Q: The target is a bacterial protein containing a flavin reductase-like domain, and the binder is a 67-residue minibinder.

Target sequence: MAHKTIPIEELKFNPFTLIGNEWMLITAGNINSFNTMTASWGSLGYMWARPIASCVIRPQRFTRKFVEENEFFTLSFFNEEYRSALEICGKYSGKYVNKPEMAKLTPKEDEELKTVFFEQANLVLICKKIYFQDIIPENFLDKSIDNFYPAKDYHRMFIGEIVKVLKKER

Starting binder: GLTSYQDGDFKARIEELKDKQGRTIYHVEFTWYNPFGILMILYKPVEREEDLLAVVLEQREAVRRAQ

Predicted complex (target, then binder):
């Protein structure tokens, strides 16, 4: 089945379950050189007069360099039947293994923006990276948040403008 | 070689894999509970078998210090 571009105004979902429970793949690069990773943290919103998405990436994740070095990143969302594929993409490093092959995910390229997403995704947000900021532990007003960082590996937050939305037909 | 480690609720499990070039790599899964009672999972690849114990103990120490 093909993916279709839809207006962002046609999206109807609960972002708390979409990201926090159903998870997503963060992907960056081109069809010849890309990397992907599973994430359950992020946000969707409206800021700087545009629709935006954020994702956060720890410094040791191989995908982080791909997001840093590319103008775009994609966020791909999947039906429950692909949960084991998301577990694989969260467990292994693309530095050492071919995660899409292991997860039985088929990379696809958006012809216009030359970004990578996956055939099996039911929703794809193509994001133009517009801002980044390192999480600064001194700014935790709830100091217990630091319990997520025993190795002091604070995330870099990336914010992208959502420039295209792909939805799988059916 | 080292295949697992446990100290209280801190656990490490080691899986031996072949990387893209056919070289052996050791994939370590660490689990522990943070002070909120949330199960934390961290994965680290280790290229050399002789480094496994040091990597495990380093992670155990980091977790212990944070609690």
């Amino acid at each position: 089945m093909a993916h279709k571009t839809i207006p962002i105004e046609e999206l109807k979902f609960n972002p708390f379950t979409l990201i926090g429970n159903e998870w997503m793949l963060i992907t960056a690069g081109n069809i010849n050189s890309f990397n992907t990773m599973t994430a359950s943290w992020g946000s969707l919103g409206y800021m700087w007069a545009r629709p935006i998405a954020s994702c956060v990436i720890r410094p040791q994740r191989f995908t982080r360099k791909f997001v840093e070095e590319n103008e775009f990143f994609t966020l791909s969302f999947f039906n429950e039947e692909y949960r084991s594929a998301l577990e694989i993409c969260g467990k292994y490093s693309g530095k050492y293994v071919n995660k899409p092959e292991m997860a039985k995910l088929t990379p696809k390229e958006d012809e216009e923006l030359k970004t990578v997403f996956f055939e099996q995704a039911n929703l794809v947000l193509i994001c133009k990276k517009i801002y980044f900021q390192d999480i600064i532990p001194e700014n935790f007003l709830d100091k217990s948040i630091d319990n997520f960082y025993p190795a002091k590996d604070y995330h870099r937050m990336f914010i992208g403008e959502i420039v295209k939305v792909l939805k799988k037909e059916r | 070689g080292l295949t697992s480690y446990q100290d209280g609720d801190f656990k490490a499990r080691i899986e031996e894999l072949k990387d893209k070039q056919g070289r052996t790599i050791y994939h370590v899964e660490f689990t522990w509970y943070n002070p909120f009672g949330i199960l934390m999972i961290l994965y680290k690849p280790v290229e050399r078998e002789e480094d496994l114990l040091a990597v495990v103990l380093e992670q155990r120490e980091a977790v212990r210090r944070a609690q």

Where do they meet?

A: The binder's strands and loops cover two target patches, one from G90 to N98 and another around S144, N147, F148 and P150, with target R58 also at the site. All structures and binding effects here are computed estimates, untested by experiment.

Q: The first trial makes the binder swaps E15M and A62P. What do they do to binding?

A: E15 forms a salt bridge with target K91 and a hydrogen bond with target Y92, while A62 grazes target P150. The pair is predicted to impair binding, so the start stays. The variant cannot be placed reliably. Methionine cannot keep the salt bridge and proline may disrupt the binder's helix, so either could be responsible.

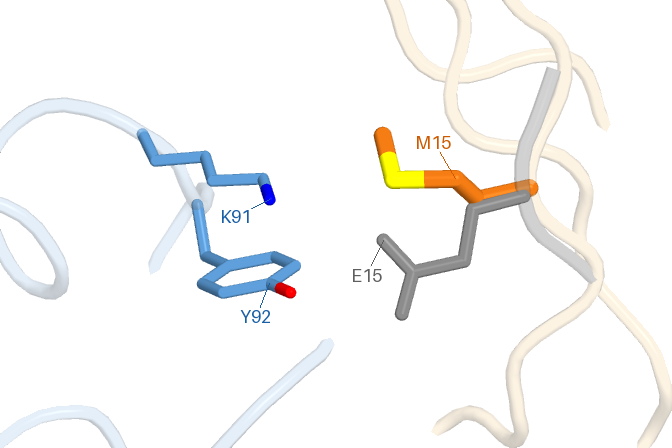
E15M overlaid on the earlier pose near target K91 and Y92, with the old side chain gray, the new one orange and target residues blue. Here and below, any dashes link polar atoms that lie close in one sampled model; the description keeps to bonds found in a majority of the models.

Q: How would you categorise F36V with A62W?

A: F36, in a loop, rests against target S144 and F148, and A62 lightly touches target P150. The pair is predicted to be roughly affinity-neutral and is not kept. V36 only brushes target S144 and N147, W62 lies against target P150 and A151, and binder E47 loses target Y96. Gains and losses may cancel.

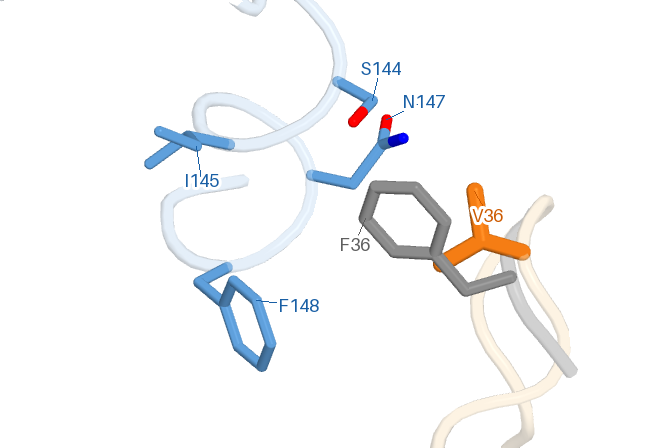
F36V beside target S144, I145, N147 and F148.

Q: Do F36N and L42E make a better or a worse binder?

A: F36 sits against target S144 and F148, while L42, on the fourth strand, scarcely reaches target Q60. The prediction is a far better binder, which becomes the best design so far. N36 hydrogen-bonds to target N147 and the backbone of target S144, and binder N34 gains a bond to the target's N147 backbone. E42 forms salt bridges with target R58 and R61, despite the target's negative D153 nearby. Both swaps seem to supply polar partners that the greasy side chains could not, though their contributions cannot be separated.

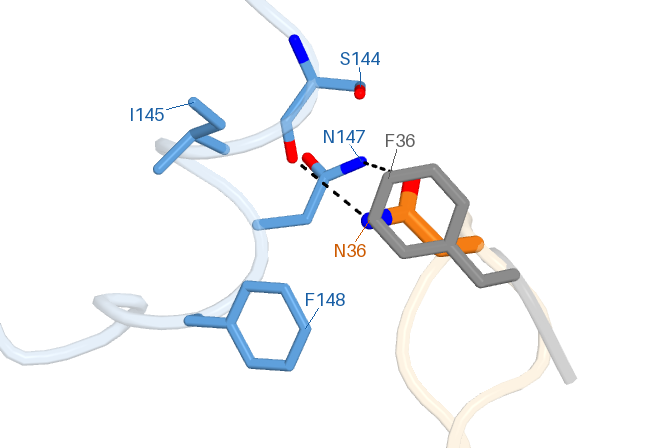
F36N beside target S144, I145, N147 and F148.

Q: Tell me whether K20E with N34L affects binding.

A: K20, in a loop, hydrogen-bonds to the target backbone at G94 and Y96 and leans on Y96 and V97. N34 bonds to the target's N147 backbone. Predicted binding weakens greatly, and both swaps are dropped. No dependable pose emerges, but reversing the loop's charge or removing N34's amide could explain the loss.

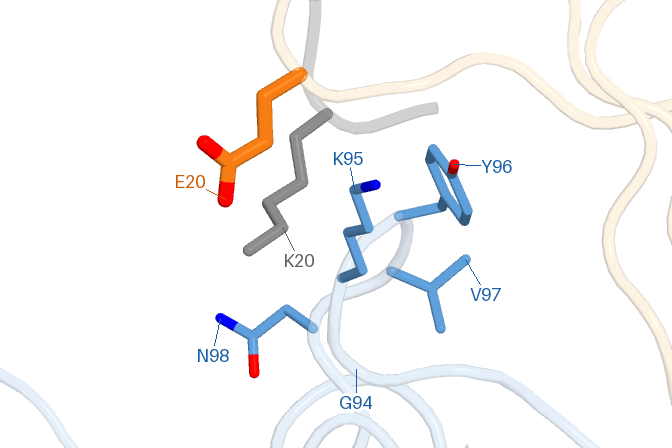
K20E beside the target loop from G94 to N98.

Q: Is E15A with M40F deleterious, neutral or advantageous?

A: E15 touches and hydrogen-bonds to target Y92, and M40, on the fourth strand, rests on target F148. The pair is predicted to be strongly deleterious and is discarded. The new contacts are uncertain. Alanine cannot keep the hydrogen bond, and a rigid ring may not fit where flexible methionine does.

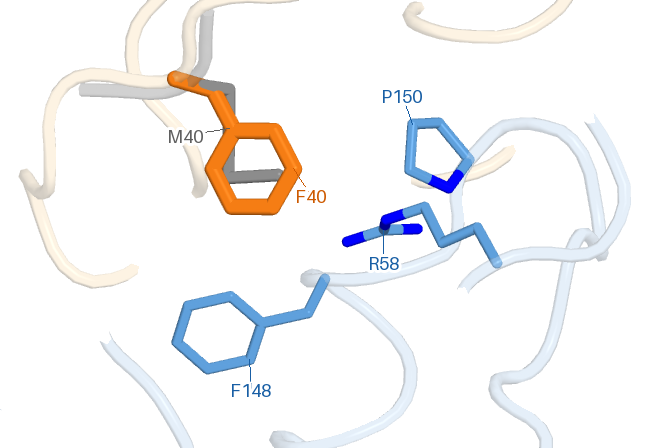
M40F among target R58, F148 and P150.

Q: Explain what L17M and A66I do to binding.

A: L17, on the second strand, contacts target Y92, and A66, in the helix, contacts target P150. Together they enhance predicted binding, giving the new best design so far. M17 stays on target Y92, while I66 reaches both target N147 and P150. Binder A62 and V63 also settle onto that proline, although binder N34 loses its hydrogen bond. A snugger helix is a plausible reason, but M17 may contribute too.

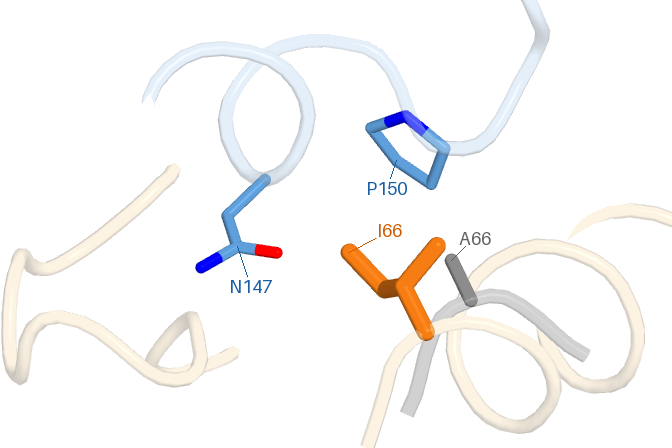
A66I beside target N147 and P150.

Q: Which category fits P35Y with I66Y?

A: P35, in a loop, lies against target N147, and I66 against target N147 and P150. The pair is computed to be sharply affinity-reducing and is not kept. Y35 hardly meets target N147. Y66 hydrogen-bonds to target D146 and K152 and still touches P150, but binder A62 loses that proline. The large rings may disturb the close fit by more than the new bonds repay.

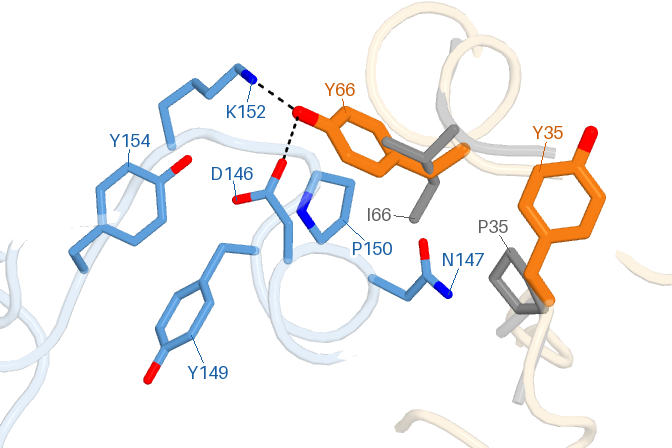
I66Y and P35Y with target residues including D146, N147, P150 and K152.

Q: Is the binder better or worse with N36L and E47I?

A: N36 hydrogen-bonds to target S144 and N147, and E47, in another loop, to target Y96. It is predicted to be worse, so neither swap stays. L36 rests on target S144 and F148, I47 rests on target Y96, and binder A62 slips off target P150. Both swaps trade hydrogen bonds for nonpolar contact, which probably suits these spots less well.

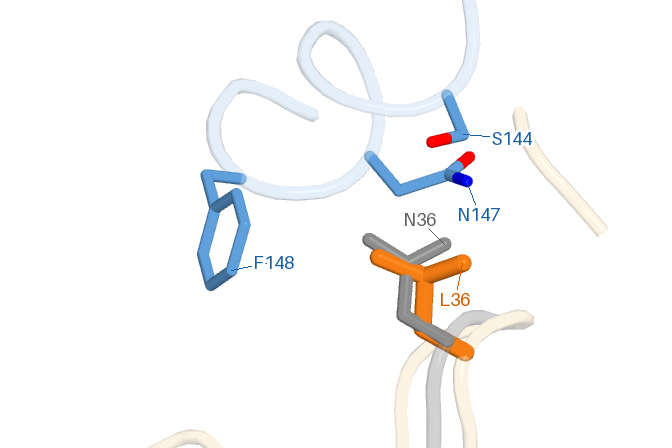
N36L beside target S144, N147 and F148.

Q: Do W32I and V63F affect how the binder binds?

A: W32, on the third strand, and V63, in the helix, both touch target P150. They seem to: modelled binding weakens, and the pair is set aside. F63 keeps that contact, but I32 has no consistent partner. Binder N34 regains its bond to target N147, and binder M40 reaches target P150, yet these gains may not replace tryptophan's broad face against the proline.

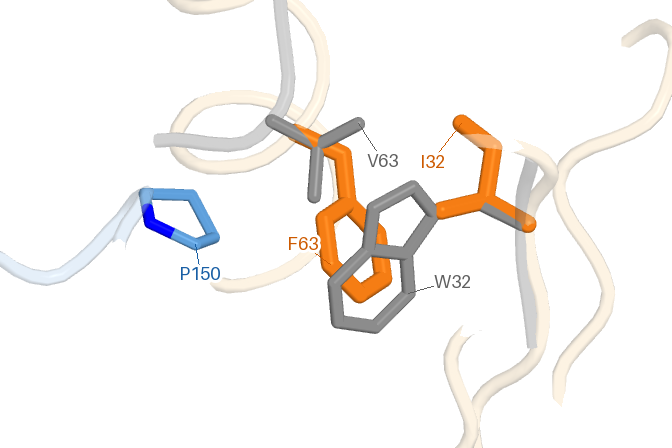
V63F and W32I around target P150.

Q: Are K20M and I25M deleterious, neutral or advantageous?

A: K20 engages target G94, Y96 and V97, and I25, on the third strand, touches target Y96. They are predicted to be about neutral and are not carried forward. M20 loses the bond to target G94 but keeps the backbone-to-backbone bond with Y96 and lies along Y96, V97 and N98. M25 still meets target Y96, while binder V63 leaves target P150. A long, flexible side chain may be enough at position 20, even without a charge.

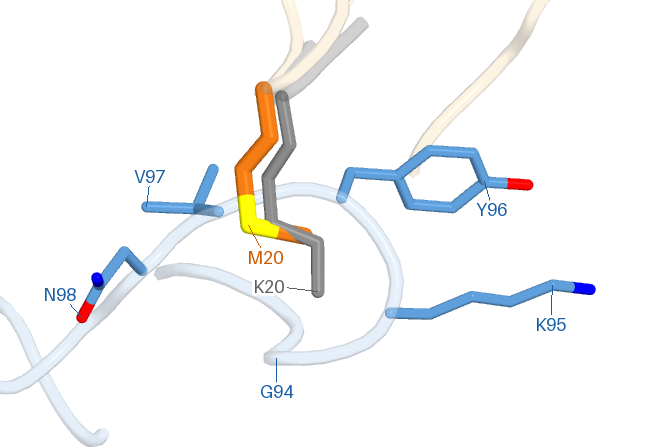
K20M beside the target loop from G94 to N98.

Q: What do E15I and E42P do to binding?

A: E15 hydrogen-bonds to target Y92, and E42 pairs with target R58 and R61. The swaps are predicted to impair binding severely and are dropped. There is no trustworthy pose to inspect. Both remove a carboxylate that has polar partners, and proline may also distort the fourth strand.

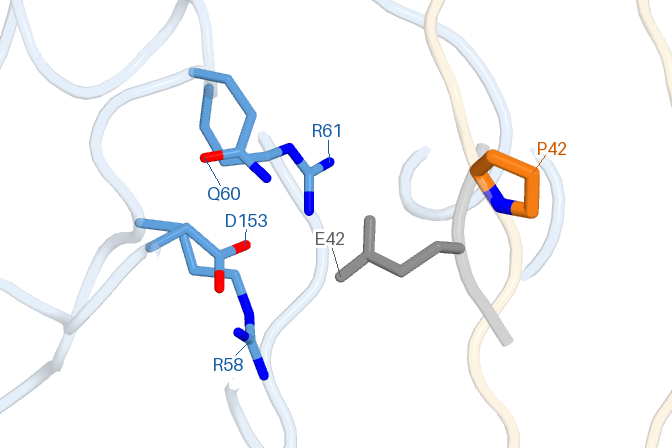
E42P near target R58, Q60, R61 and D153.

Q: Categorise H27N on its own.

A: H27, on the third strand, hydrogen-bonds to the target's K91 backbone and presses against K91 and Y92. The swap is predicted to be affinity-enhancing and joins the best design so far. N27 keeps the hydrogen bond and the contact with target Y92. Binder E15 now also rests on that tyrosine, and binder E42 is no longer close to target D153. The smaller amide may make the same bond while letting its neighbours sit better.

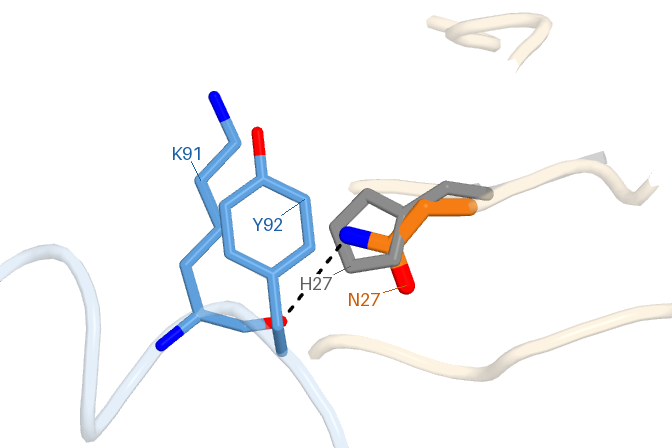
H27N beside target K91 and Y92.

Q: Does Y43E make a better or a worse binder?

A: Y43, on the fourth strand, lies against target K91. The prediction is a far worse binder, so tyrosine stays. No clear binding arrangement emerges. Glutamate might seem a natural partner for lysine, but this lone swap suggests that the ring's contact matters more than an opposite charge.

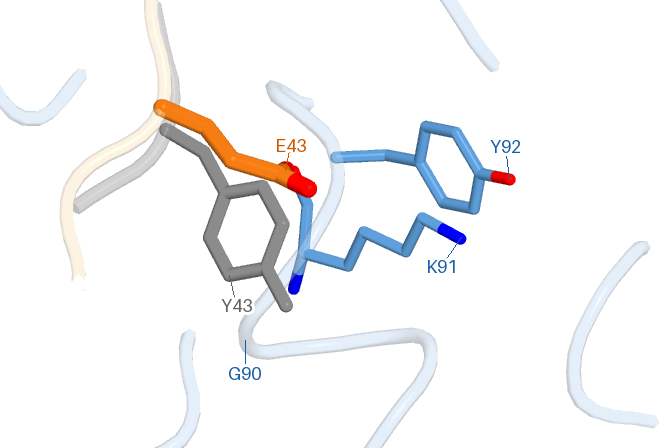
Y43E overlaid on the earlier pose near target G90, K91 and Y92.

Q: Tell me whether E15P with K20F changes binding.

A: E15 bridges to target K91 and bonds to target Y92, while K20 holds the target loop at G94, Y96 and V97. Computed binding weakens greatly, and neither swap is kept. The variant's placement is uncertain. Proline removes the carboxylate and may bend the second strand, and phenylalanine may be too bulky for the loop.

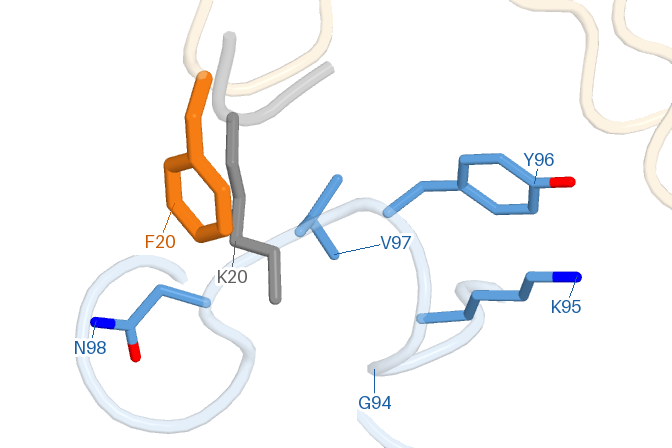
K20F overlaid on the earlier pose along target G94 to N98.

Q: Is N27D with Y43Q deleterious, neutral or advantageous?

A: N27 bonds to the target's K91 backbone and touches Y92, and Y43 rests on target K91. The pair is predicted to be strongly deleterious and is discarded. Without a reliable pose the reasons are tentative: aspartate lacks asparagine's side-chain hydrogen-bond donor, and glutamine removes the ring at position 43, as glutamate does.

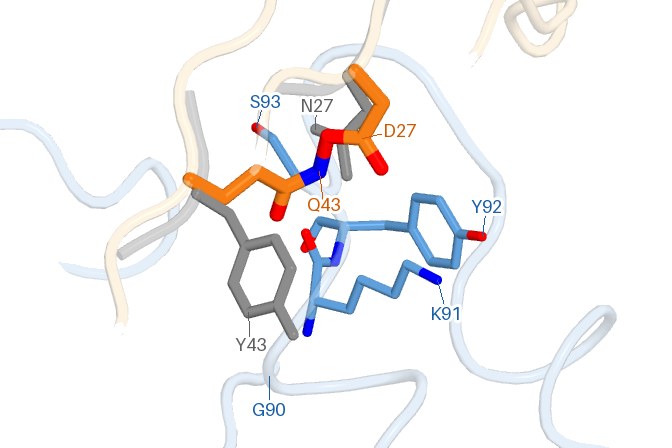
N27D and Y43Q overlaid on the earlier pose near target G90 to S93.

Q: Explain what W32Y and A62I do.

A: W32 and A62 both contact target P150. The swaps leave predicted binding about unchanged and are not adopted. Y32 only skims that proline, while I62 covers target P150 and A151. Binder E42 loses its salt bridge to target R58, and binder V63 and I66 lose target P150 and N147, respectively. The added contact at position 62 may offset these losses.

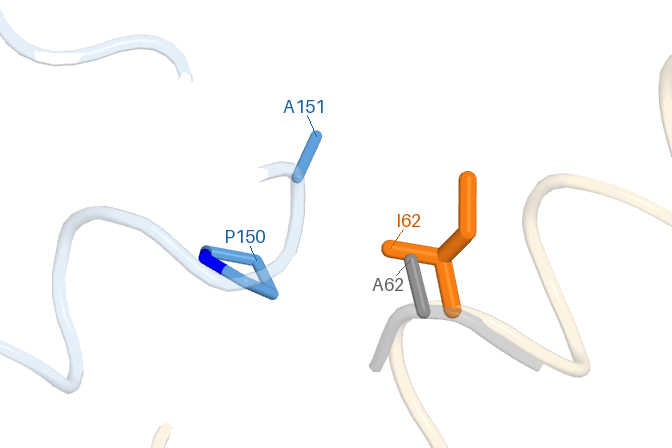
A62I beside target P150 and A151.

Q: Which design is best overall?

A: The one carrying L17M, H27N, F36N, L42E and A66I. It is predicted to bind far better than the start, with a confidently modelled interface.

Final binder: GLTSYQDGDFKARIEEMKDKQGRTIYNVEFTWYNPNGILMIEYKPVEREEDLLAVVLEQREAVRRIQ

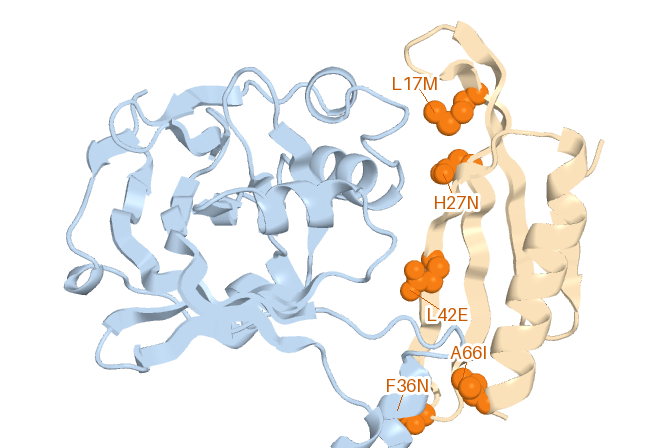
The whole final complex, with the target pale blue, the binder pale orange and side chains that differ from the start as orange spheres.

Q: What does this target want from a binder?

A: Around target K91 and Y92, the predictions favor glutamate at binder position 15, a small neutral amide at 27, tyrosine at 43 and a nonpolar side chain at 17. Target Y96 is met by binder D19, I25, P45 and E47, along with a backbone bond from position 20, where a long, flexible side chain seems to suit.

Elsewhere they favor asparagine at binder position 36 for target S144 and N147, and glutamate at 42 for target R58. Nonpolar binder residues cover the rest: I38 and M40 on target F148, and W32, A62, V63 and I66 around target P150.

The predictions argue most directly against replacing binder Y43 with glutamate. Paired swaps, where blame is less certain, also caution against losing binder E15, trading loop hydrogen bonds for greasy contact, placing large rings at 35 and 66, and putting proline in the strands or helix.